# Fitting a nanobody to a Brix domain protein

The surface covered by this nanobody is mostly loops, with a patch of aspartates, several arginines and some hydrophobic side chains. It belongs to a probable Brix domain-containing ribosomal biogenesis protein from a Thermoproteota archaeon. Every structure and binding effect described here was computed, and none was measured.

Target sequence: MILITTSRDPSQRTRTFIRDLSHVIPRAVRVNRGKKSLDDLRVEALRHGLSRVLVVTERKGNPGGLRFYEVSVATIRPAAAHVVLEGVTLRRELYGRKPERAPRVLDLAVAYQESEEHSEYASALASGLGVETVAAANEERDLPDSDVVLWIRRLDSRPAASFYLTGARGSREVGPRLFLRAVVKPG

Starting nanobody: QVQLVESGGGLVQAGGSLRLSCAASGSTSSILIMGWYRQAPGKERELVAAINRNRKKTYYADSVKGRFTISRDNAKNTVYLQMNSLKPEDTAVYYCAAFDFLTLGEYWGQGTQVTVSS

This is the structural model for those sequences.
């Protein structure tokens, strides 16, 4: 679905965050950034049959941004929007311990608690990740029929997003959580 | 609390077809993904095909695309793998697997042998 990496010289927290993302995003490929250029990332994405790259950037050693790129045979270009993060909650922080197992999922949907702000985050995240299904969900029981849903809603009086597994009879938050600050157009 | 029982393996000539079945029983309501893995002698077990609960998404390994088809009958809690245009390199033990979203764990069948002669 998408190649996931970091900015150069990432903190351990950022490395853990992209590992968490790779476990909840279907067919995500996680790669070490090392000295790779954007063009090197393009080549690696194509080798895996992928047309999208996510670069997780940092602010003061913490995950601070989601930069999405579109990949073709000839180019790598910024997607229409990037997402600025206030912070994250790692999956191990949600469980109070290191999670023992990764979820297995084939389908990702994006959902949002109805507001203009949440809709803008949902659009940016769905477009960046290449997710086709975007639906309104004001309560957990309204989450769309998928394997995993990235649900944008207010949490602690702030816009946030988190990953939920959805089954025939219920759902389960598996994280990570993203605390959202802004949608920005690349300039 | 989930039992997986495979059937349909056997010996077949190259170019032939087989259909594998895997019936799930027990506490099946939290099963999200079902699929097939295979392990050839001296090789690592590999994911061959998978299908999600609502059957809208499937996965196929590149080596089987266009030849194998996974399907799922939710009323029978059964997943099928239709294997066409079989090649000797498809020879392996095929394992059914299921992923449970409540435990985040996997359940496995005991495997069924598929042998493709040239």
């Amino acid at each position: 679905m998408i190649l996931i990496t970091t900015s150069r010289d990432p903190s351990q927290r950022t490395r853990t965050f992209i590992r968490d993302l790779s476990h909840v995003i279907p067919r995500a490929v996680r790669v070490n950034r090392g000295k790779k250029s954007l063009d090197d990332l393009r080549v690696e994405a194509l080798r895996h049959g992928l047309s999208r790259v996510l670069v997780v950037t940092e602010r003061k050693g913490n995950p601070g941004g989601l930069r999405f790129y579109e990949v073709s045979v000839a180019t790598i270009r910024p997607a229409a929007a990037h997402v600025v993060l206030e912070g994250v909650t790692l999956r191990r922080e949600l469980y109070g311990r290191k999670p023992e197992r990764a979820p297995r999922v084939l389908d990702l949907a994006v959902a949002y608690q109805e507001s203009e702000e949440h809709s803008e985050y949902a659009s940016a995240l769905a477009s960046g990740l290449g997710v086709e299904t975007v639906a309104a969900a004001n309560e957990e029981r309204d989450l769309p029929d998928s394997d995993v849903v990235l649900w944008i809603r207010r949490l602690d009086s702030r816009p946030a997003a988190s990953f939920y597994l959805t089954g025939a009879r219920g759902s389960r938050e598996v994280g990570p959580r993203l605390f959202l600050r802004a949608v920005v157009k690349p300039g | 609390q989930v039992q997986l029982v495979e059937s349909g393996g056997g010996l077949v000539q190259a170019g032939g077809s087989l259909r594998l079945s895997c019936a799930a029983s027990g506490s099946t309501s939290s099963i999200l993904i079902m699929g097939w893995y295979r392990q050839a002698p001296g090789k690592e077990r590999e994911l061959v095909a998978a299908i999600n609960r609502n059957r809208k998404k499937t996965y196929y390994a590149d080596s089987v695309k266009g030849r194998f088809t996974i399907s799922r009958d939710n009323a029978k809690n059964t997943v099928y793998l239709q294997m066409n245009s079989l090649k000797p390199e498809d020879t392996a033990v095929y394992y059914c697997a299921a992923f449970d979203f409540l435990t985040l764990g996997e359940y496995w069948g005991q495997g069924t042998q598929v042998t493709v002669s040239s």

Numbering runs sequentially along each chain and follows no antibody scheme. In the starting model, the binder's CDR2 loop faced target Asp145 and Asp147, while CDR3 lay against target Pro103, Arg104, Leu165 and Arg172. Each variant was built on the best design so far, called the current lead.

## 1. A50G

Given A50G, the variant was expected to fall short of the starting design in binding. Ala50 in CDR2 only grazed target Leu106, as did the glycine. Elsewhere, target Arg104 lost its hydrogen bond to binder Tyr37 and its salt bridge to binder Glu106. Glycine may have loosened the backbone supporting this face, and alanine was kept.

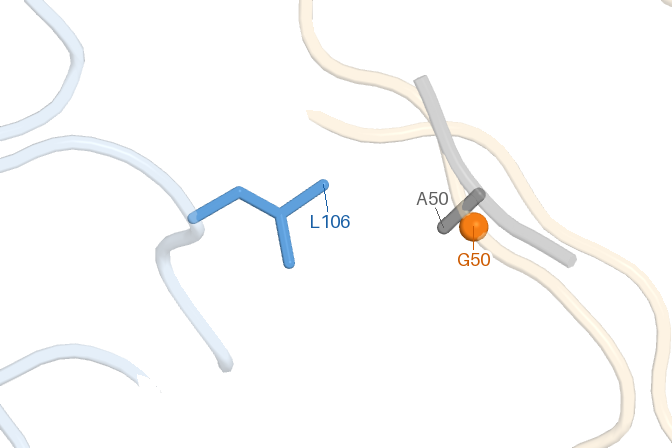
A50G beside target Leu106, with the old side chain in gray, the new in orange and the target in blue. In every panel, a dashed line is a polar contact in that particular model; some don't hold up in repeat predictions, and the text doesn't count them.

## 2. R53I

Swapped into the current lead, R53I severely impaired predicted binding. Arg53 in CDR2 had formed a salt bridge with target Asp145 and rested against target Gly167 and Ala168. The isoleucine variant could not be placed reliably and was dropped. A branched hydrocarbon probably made a poor neighbor for the aspartate.

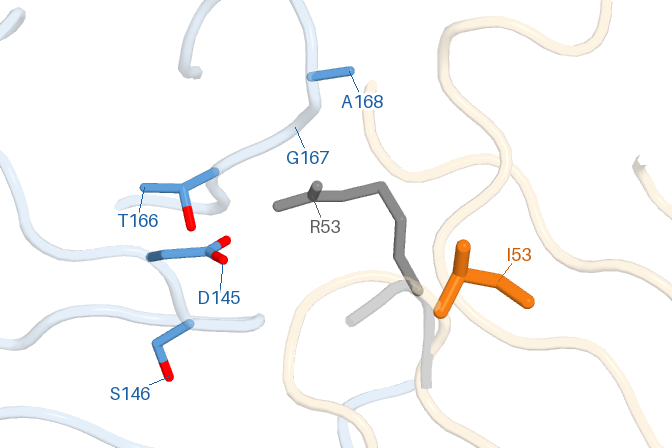
R53I laid onto the earlier design's pose, near target Asp145, Gly167 and Ala168.

## 3. S29D+R53H+L102A

Carrying S29D+R53H+L102A, the nanobody was predicted to be a stronger binder, and it became the current lead. In CDR1, Asp29 turned serine's glancing contact with target Arg169 into a salt bridge. His53 kept a polar link to target Asp145, now a hydrogen bond. In CDR3, Ala102 preserved the hydrogen bond to target Arg172, which used the binder's backbone and so needed no leucine.

Binder Tyr37 and Glu106 lost their bonds to target Arg104 here too, so that loss alone seems insufficient to explain A50G. No single mutation can be credited with the gain.

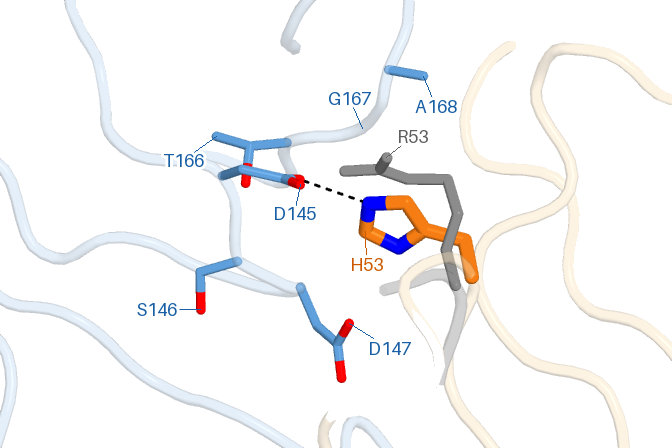
R53H among target residues including Asp145, Asp147 and Gly167.

## 4. L32I

With L32I, affinity was predicted to decrease, so leucine stayed. Leu32 in CDR1 had touched target Asp147 and Leu165, whereas isoleucine kept only the latter. Branching closer to the backbone may have shortened its reach, and a new contact between binder Leu104 and target Tyr95 apparently did not compensate.

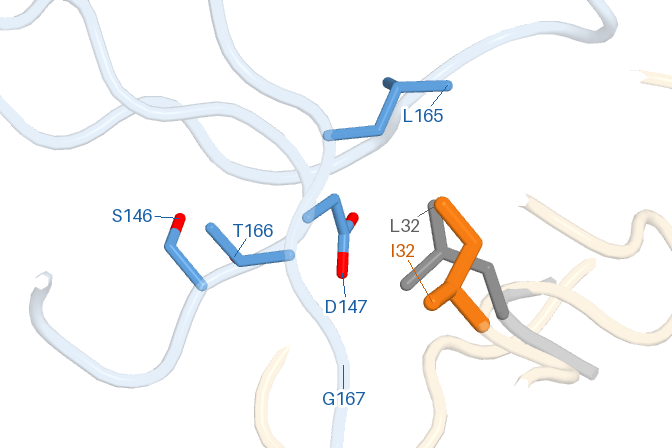
L32I near target Asp147 and Leu165.

## 5. N52R+H53L+E106L

Given N52R+H53L+E106L, the variant was expected to bind far more weakly than the current lead. Binder Asn52 and His53 had hydrogen-bonded to target Asp147 and Asp145, respectively, while Glu106 in CDR3 merely brushed target Pro103. No dependable binding geometry emerged, and the set was discarded. Leu53 echoed the earlier hydrophobic substitution there, although either of the other mutations could have contributed.

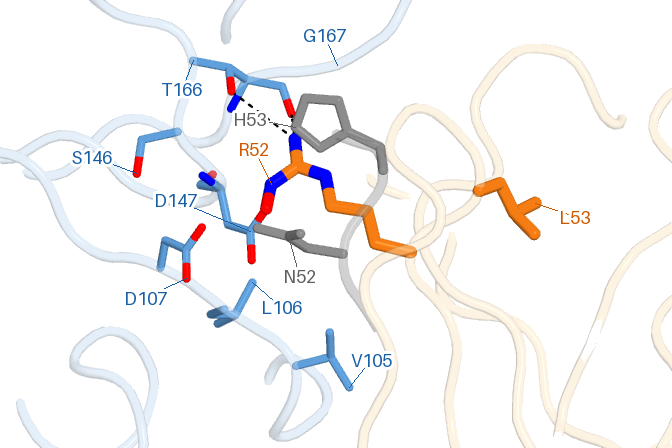
N52R and H53L near target Leu106, Asp147 and Gly167.

## 6. I33V+N54R+L104H

Introducing I33V+N54R+L104H sharply reduced modelled binding, leaving the current lead unchanged. Ile33 in CDR1 had leaned on target Leu106, Asn54 in CDR2 had hydrogen-bonded to target Asp145, and Leu104 in CDR3 had lain against target Arg172. Shortening one hydrophobic side chain and making another polar may have spoiled the fit, but the complex was too uncertain to show a cause.

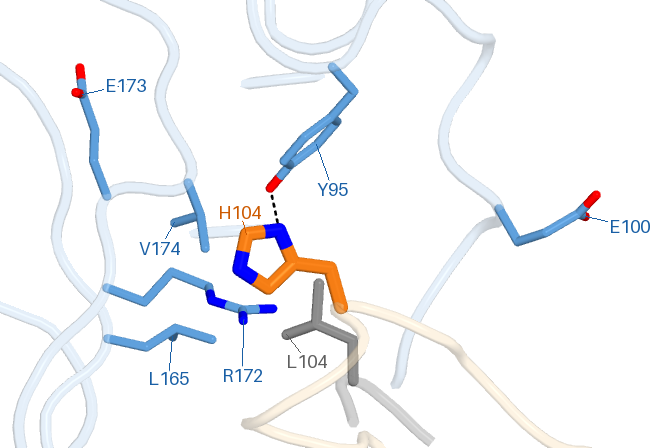
L104H near target Tyr95, Leu165 and Arg172.

## 7. F99L

Carrying F99L, the nanobody was predicted to be a much weaker binder. Phe99 in CDR3 had spanned target Pro103 and Leu165, but leucine reached only the proline. Binder Phe101 also traded its contact with target Gly167 for one with Arg172. The broad aromatic ring probably both covered the surface and helped position the loop, and it was retained.

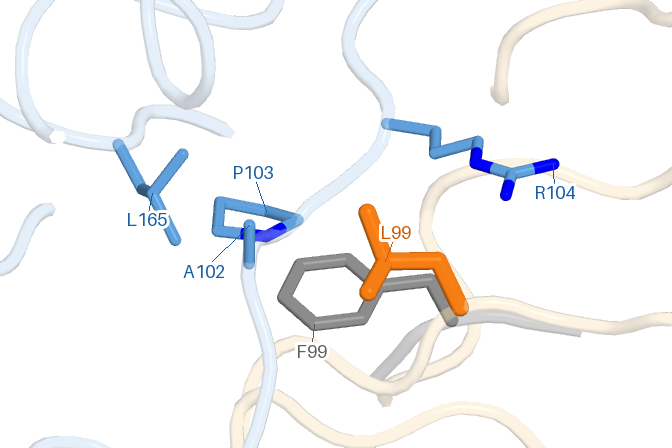
F99L beside target Pro103, Arg104 and Leu165.

## 8. D29Q+L32S+Y59G

With D29Q+L32S+Y59G, predicted affinity stayed about the same, and the mutations were not carried forward. Binder Gln29 lost the salt bridge to target Arg169, and Ser32 gave up leucine's contacts with target Asp147 and Leu165. In CDR2, Gly59 shed tyrosine's faint contacts with target Arg27 and Leu106.

Gains elsewhere may have offset this. Binder Ile33 and Phe99 settled against target Arg104, though Phe99 left target Leu165, and binder Phe101 reached target Thr166.

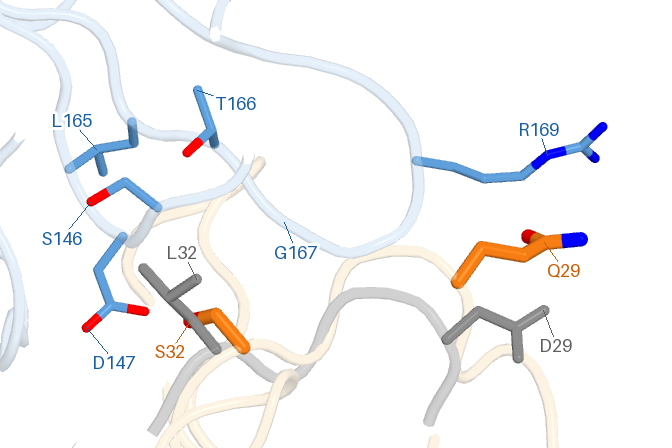
L32S and D29Q near target Asp147, Leu165, Thr166 and Arg169.

## 9. L32V+I51R+N54L

Given L32V+I51R+N54L, the variant was expected to surpass the current lead in binding, and it took over that role. Binder Val32 only skimmed target Gly167 and Ala168, giving up leucine's firmer contacts. In CDR2, Arg51 stayed as marginal to target Leu106 as isoleucine had been, while Leu54 exchanged a hydrogen bond to target Asp145 for nonpolar contact with Ala168.

The nanobody also shifted. Its Arg55 gained a salt bridge to target Asp107, its Asn52 a hydrogen bond to the backbone of target Gly167, and its Tyr37 a contact with target Arg104. These may have outweighed the losses, which included binder Asp29's salt bridge and His53's hydrogen bond. Which mutation drove the shift remained unclear.

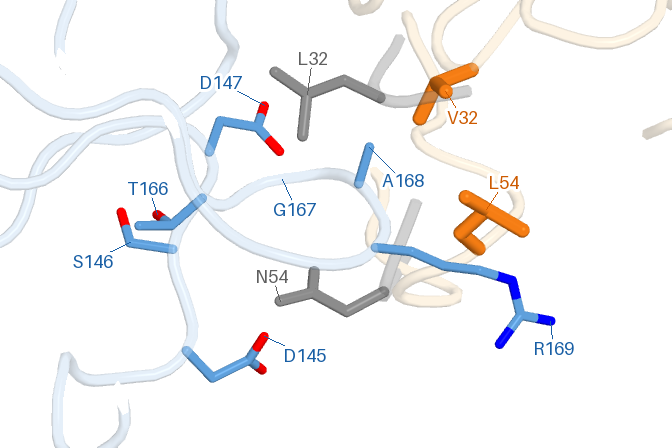
L32V and N54L near target Asp145, Asp147, Gly167 and Ala168.

## 10. R55K

Swapped into the new lead, R55K greatly impaired predicted binding, so arginine stayed. Arg55 in CDR2 had formed salt bridges with target Asp107, Asp145 and Asp147, of which lysine kept only Asp145. Binder Lys57 picked up target Asp107, but binder Asn52 lost its bond to target Gly167. Since the charge was unchanged, shape probably mattered: arginine's flat guanidinium group can span carboxylates that lysine's compact amine cannot.

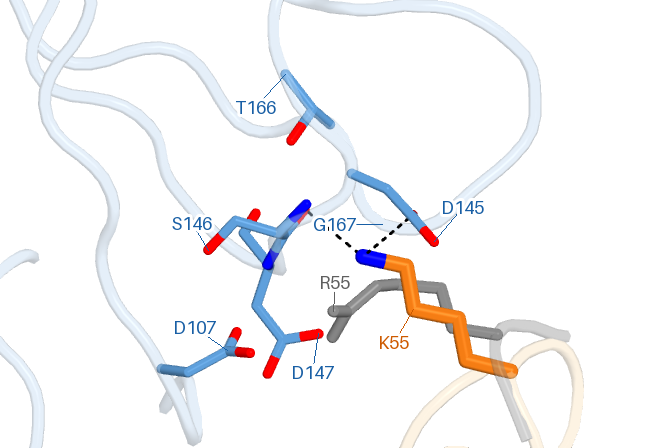
R55K with target Asp107, Asp145 and Asp147.

## 11. N52H+F99K+E106W

Carrying N52H+F99K+E106W, the nanobody was predicted to bind much more weakly and was set aside. Binder Asn52 had hydrogen-bonded to target Asp147 and Gly167, Phe99 had covered target Pro103 and Arg104, and Glu106 had paired with that same arginine. Adding a positive charge and removing a negative one beside it was plausibly unfavorable, though no trustworthy pose was available to confirm this.

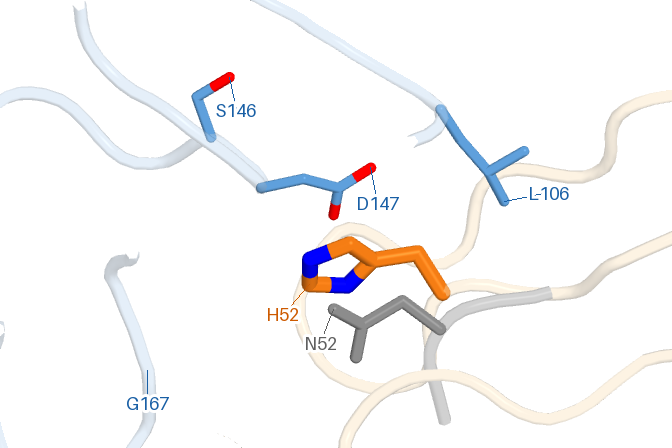
N52H near target Leu106, Asp147 and Gly167.

## 12. L104V

With L104V, affinity was expected to fall, and leucine was kept. Valine preserved this CDR3 position's contacts with target Pro103 and Arg172 and even added target Leu165. The contacts therefore did not explain why the shorter hydrophobic side chain fared worse.

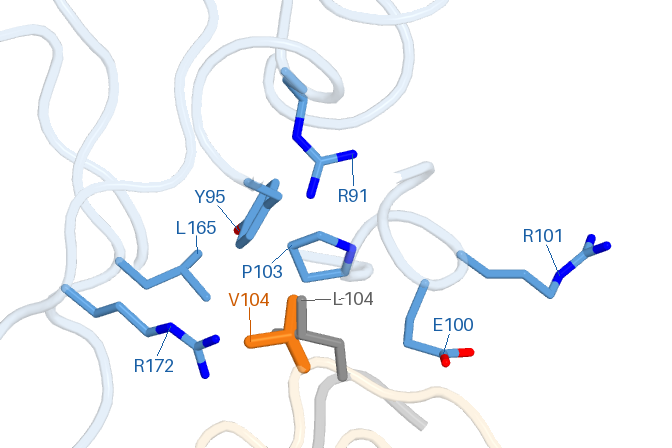
L104V near target Pro103, Leu165 and Arg172.

## 13. K57H+F101Q+A102Q

Given K57H+F101Q+A102Q, predicted binding fell far short of the current lead. Lys57 in CDR2 had been peripheral, and binder Ala102 had held target Arg172 through its backbone. Phe101 in CDR3, however, had nestled among target residues including Pro103, Val105, Leu165 and Ala168. Putting a polar amide there was the likeliest problem, but the mutations were not separated and the pose was unresolved. None was kept.

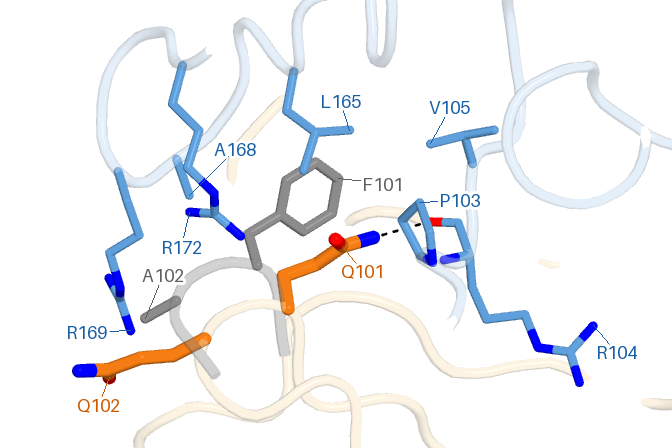
F101Q and A102Q near target Pro103, Leu165, Ala168 and Arg172.

## 14. G105L

Introducing G105L boosted predicted binding and produced a new current lead. Gly105 in CDR3 had scarcely reached target Glu100, whereas leucine lay against it, and neighboring binder Glu106 gained a salt bridge to target Arg101. Glutamate has a nonpolar stem that a leucine can cover, so the benefit may have come from added surface contact, the new charge pair or both.

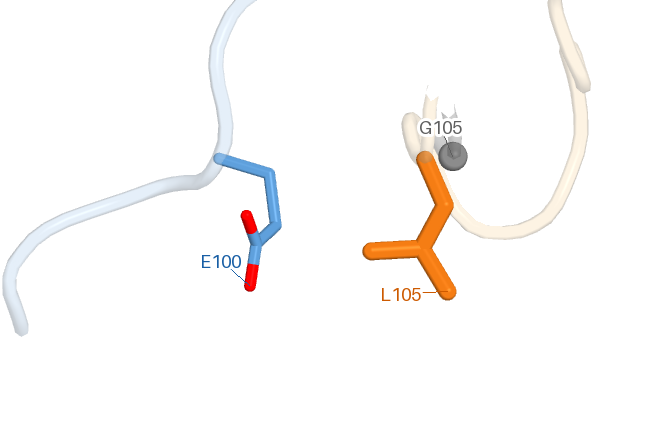
G105L beside target Glu100.

## 15. F99Y+F101Y+L104E

Carrying F99Y+F101Y+L104E, the nanobody was expected to be a far weaker binder and was not pursued. The original CDR3 side chains had all met target Pro103, with Phe101 also against target Leu165 and Leu104 against target Arg172. Hydroxyls and a carboxylate are costly to bury, which may have outweighed any attraction to the arginine. Without a credible pose, their separate effects were unknown.

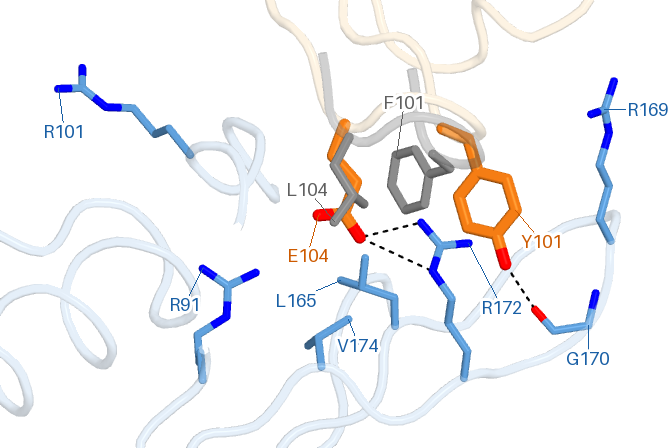
F101Y and L104E near target Arg91, Leu165 and Arg172.

## 16. R55Q+F99I+L105V

With R55Q+F99I+L105V, affinity was predicted to drop steeply, and the current lead stood. Binder Gln55 removed the charge facing the target's aspartates, Ile99 removed the ring over target Pro103 and Arg104, and Val105 shortened the side chain at target Glu100. The complex could not be modelled with confidence, but the earlier single mutations suggested that binder positions 55 and 99 both contributed.

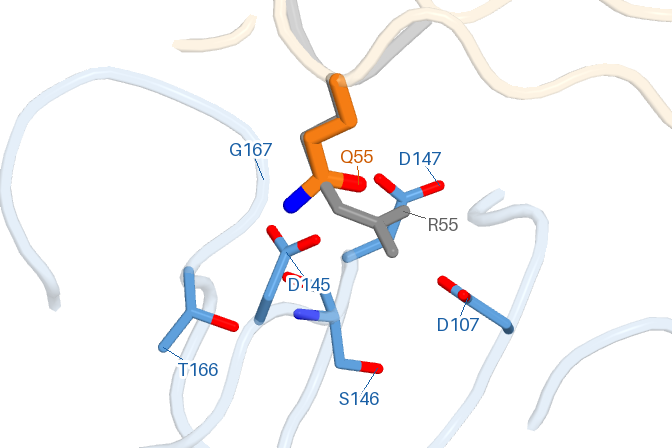
R55Q laid onto the earlier design's pose, near target Asp107, Asp145 and Asp147.

## The resulting design

Variant 14 was the best overall, with far stronger predicted binding than the start and a confidently modelled interface. It carried S29D+L32V+I51R+R53H+N54L+L102A+G105L.

Final nanobody: QVQLVESGGGLVQAGGSLRLSCAASGSTDSIVIMGWYRQAPGKERELVAARNHLRKKTYYADSVKGRFTISRDNAKNTVYLQMNSLKPEDTAVYYCAAFDFATLLEYWGQGTQVTVSS

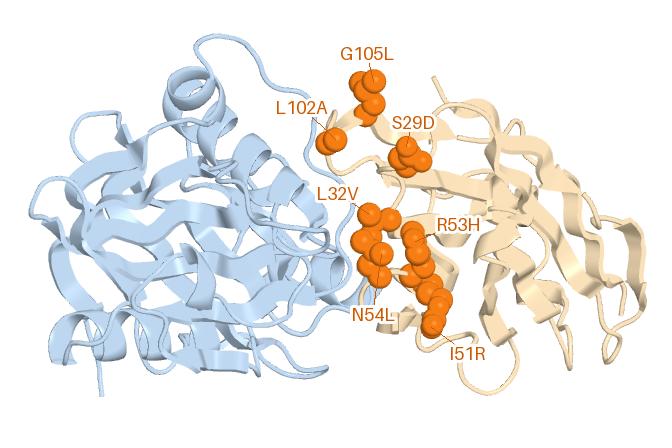
The whole final complex, with the target in pale blue, the binder in pale orange and side chains that differ from the start as orange spheres.

## What this target wants from a binder

In CDR2, the predictions favored arginine at binder position 55, facing target Asp107, Asp145 and Asp147. Binder Asn52 supplied supporting hydrogen bonds, though it was never changed alone, and position 53 did best with a polar side chain.

In CDR3, they favored phenylalanines at 99 and 101 over the surface around target Pro103 and Leu165, with the cleaner evidence for 99. Leucine suited binder positions 104 and 105, and binder Glu106 complemented target Arg101 and Arg104. Alanine sufficed at binder position 102, which bonded through its backbone.

The predictions argued against lysine at binder position 55, aliphatic residues at 53 or 99, glycine at 50, valine at 104 and, more tentatively, added polarity in the hydrophobic CDR3 cluster. Even conservative swaps could be costly, suggesting that side-chain shape mattered here alongside charge and hydrophobicity.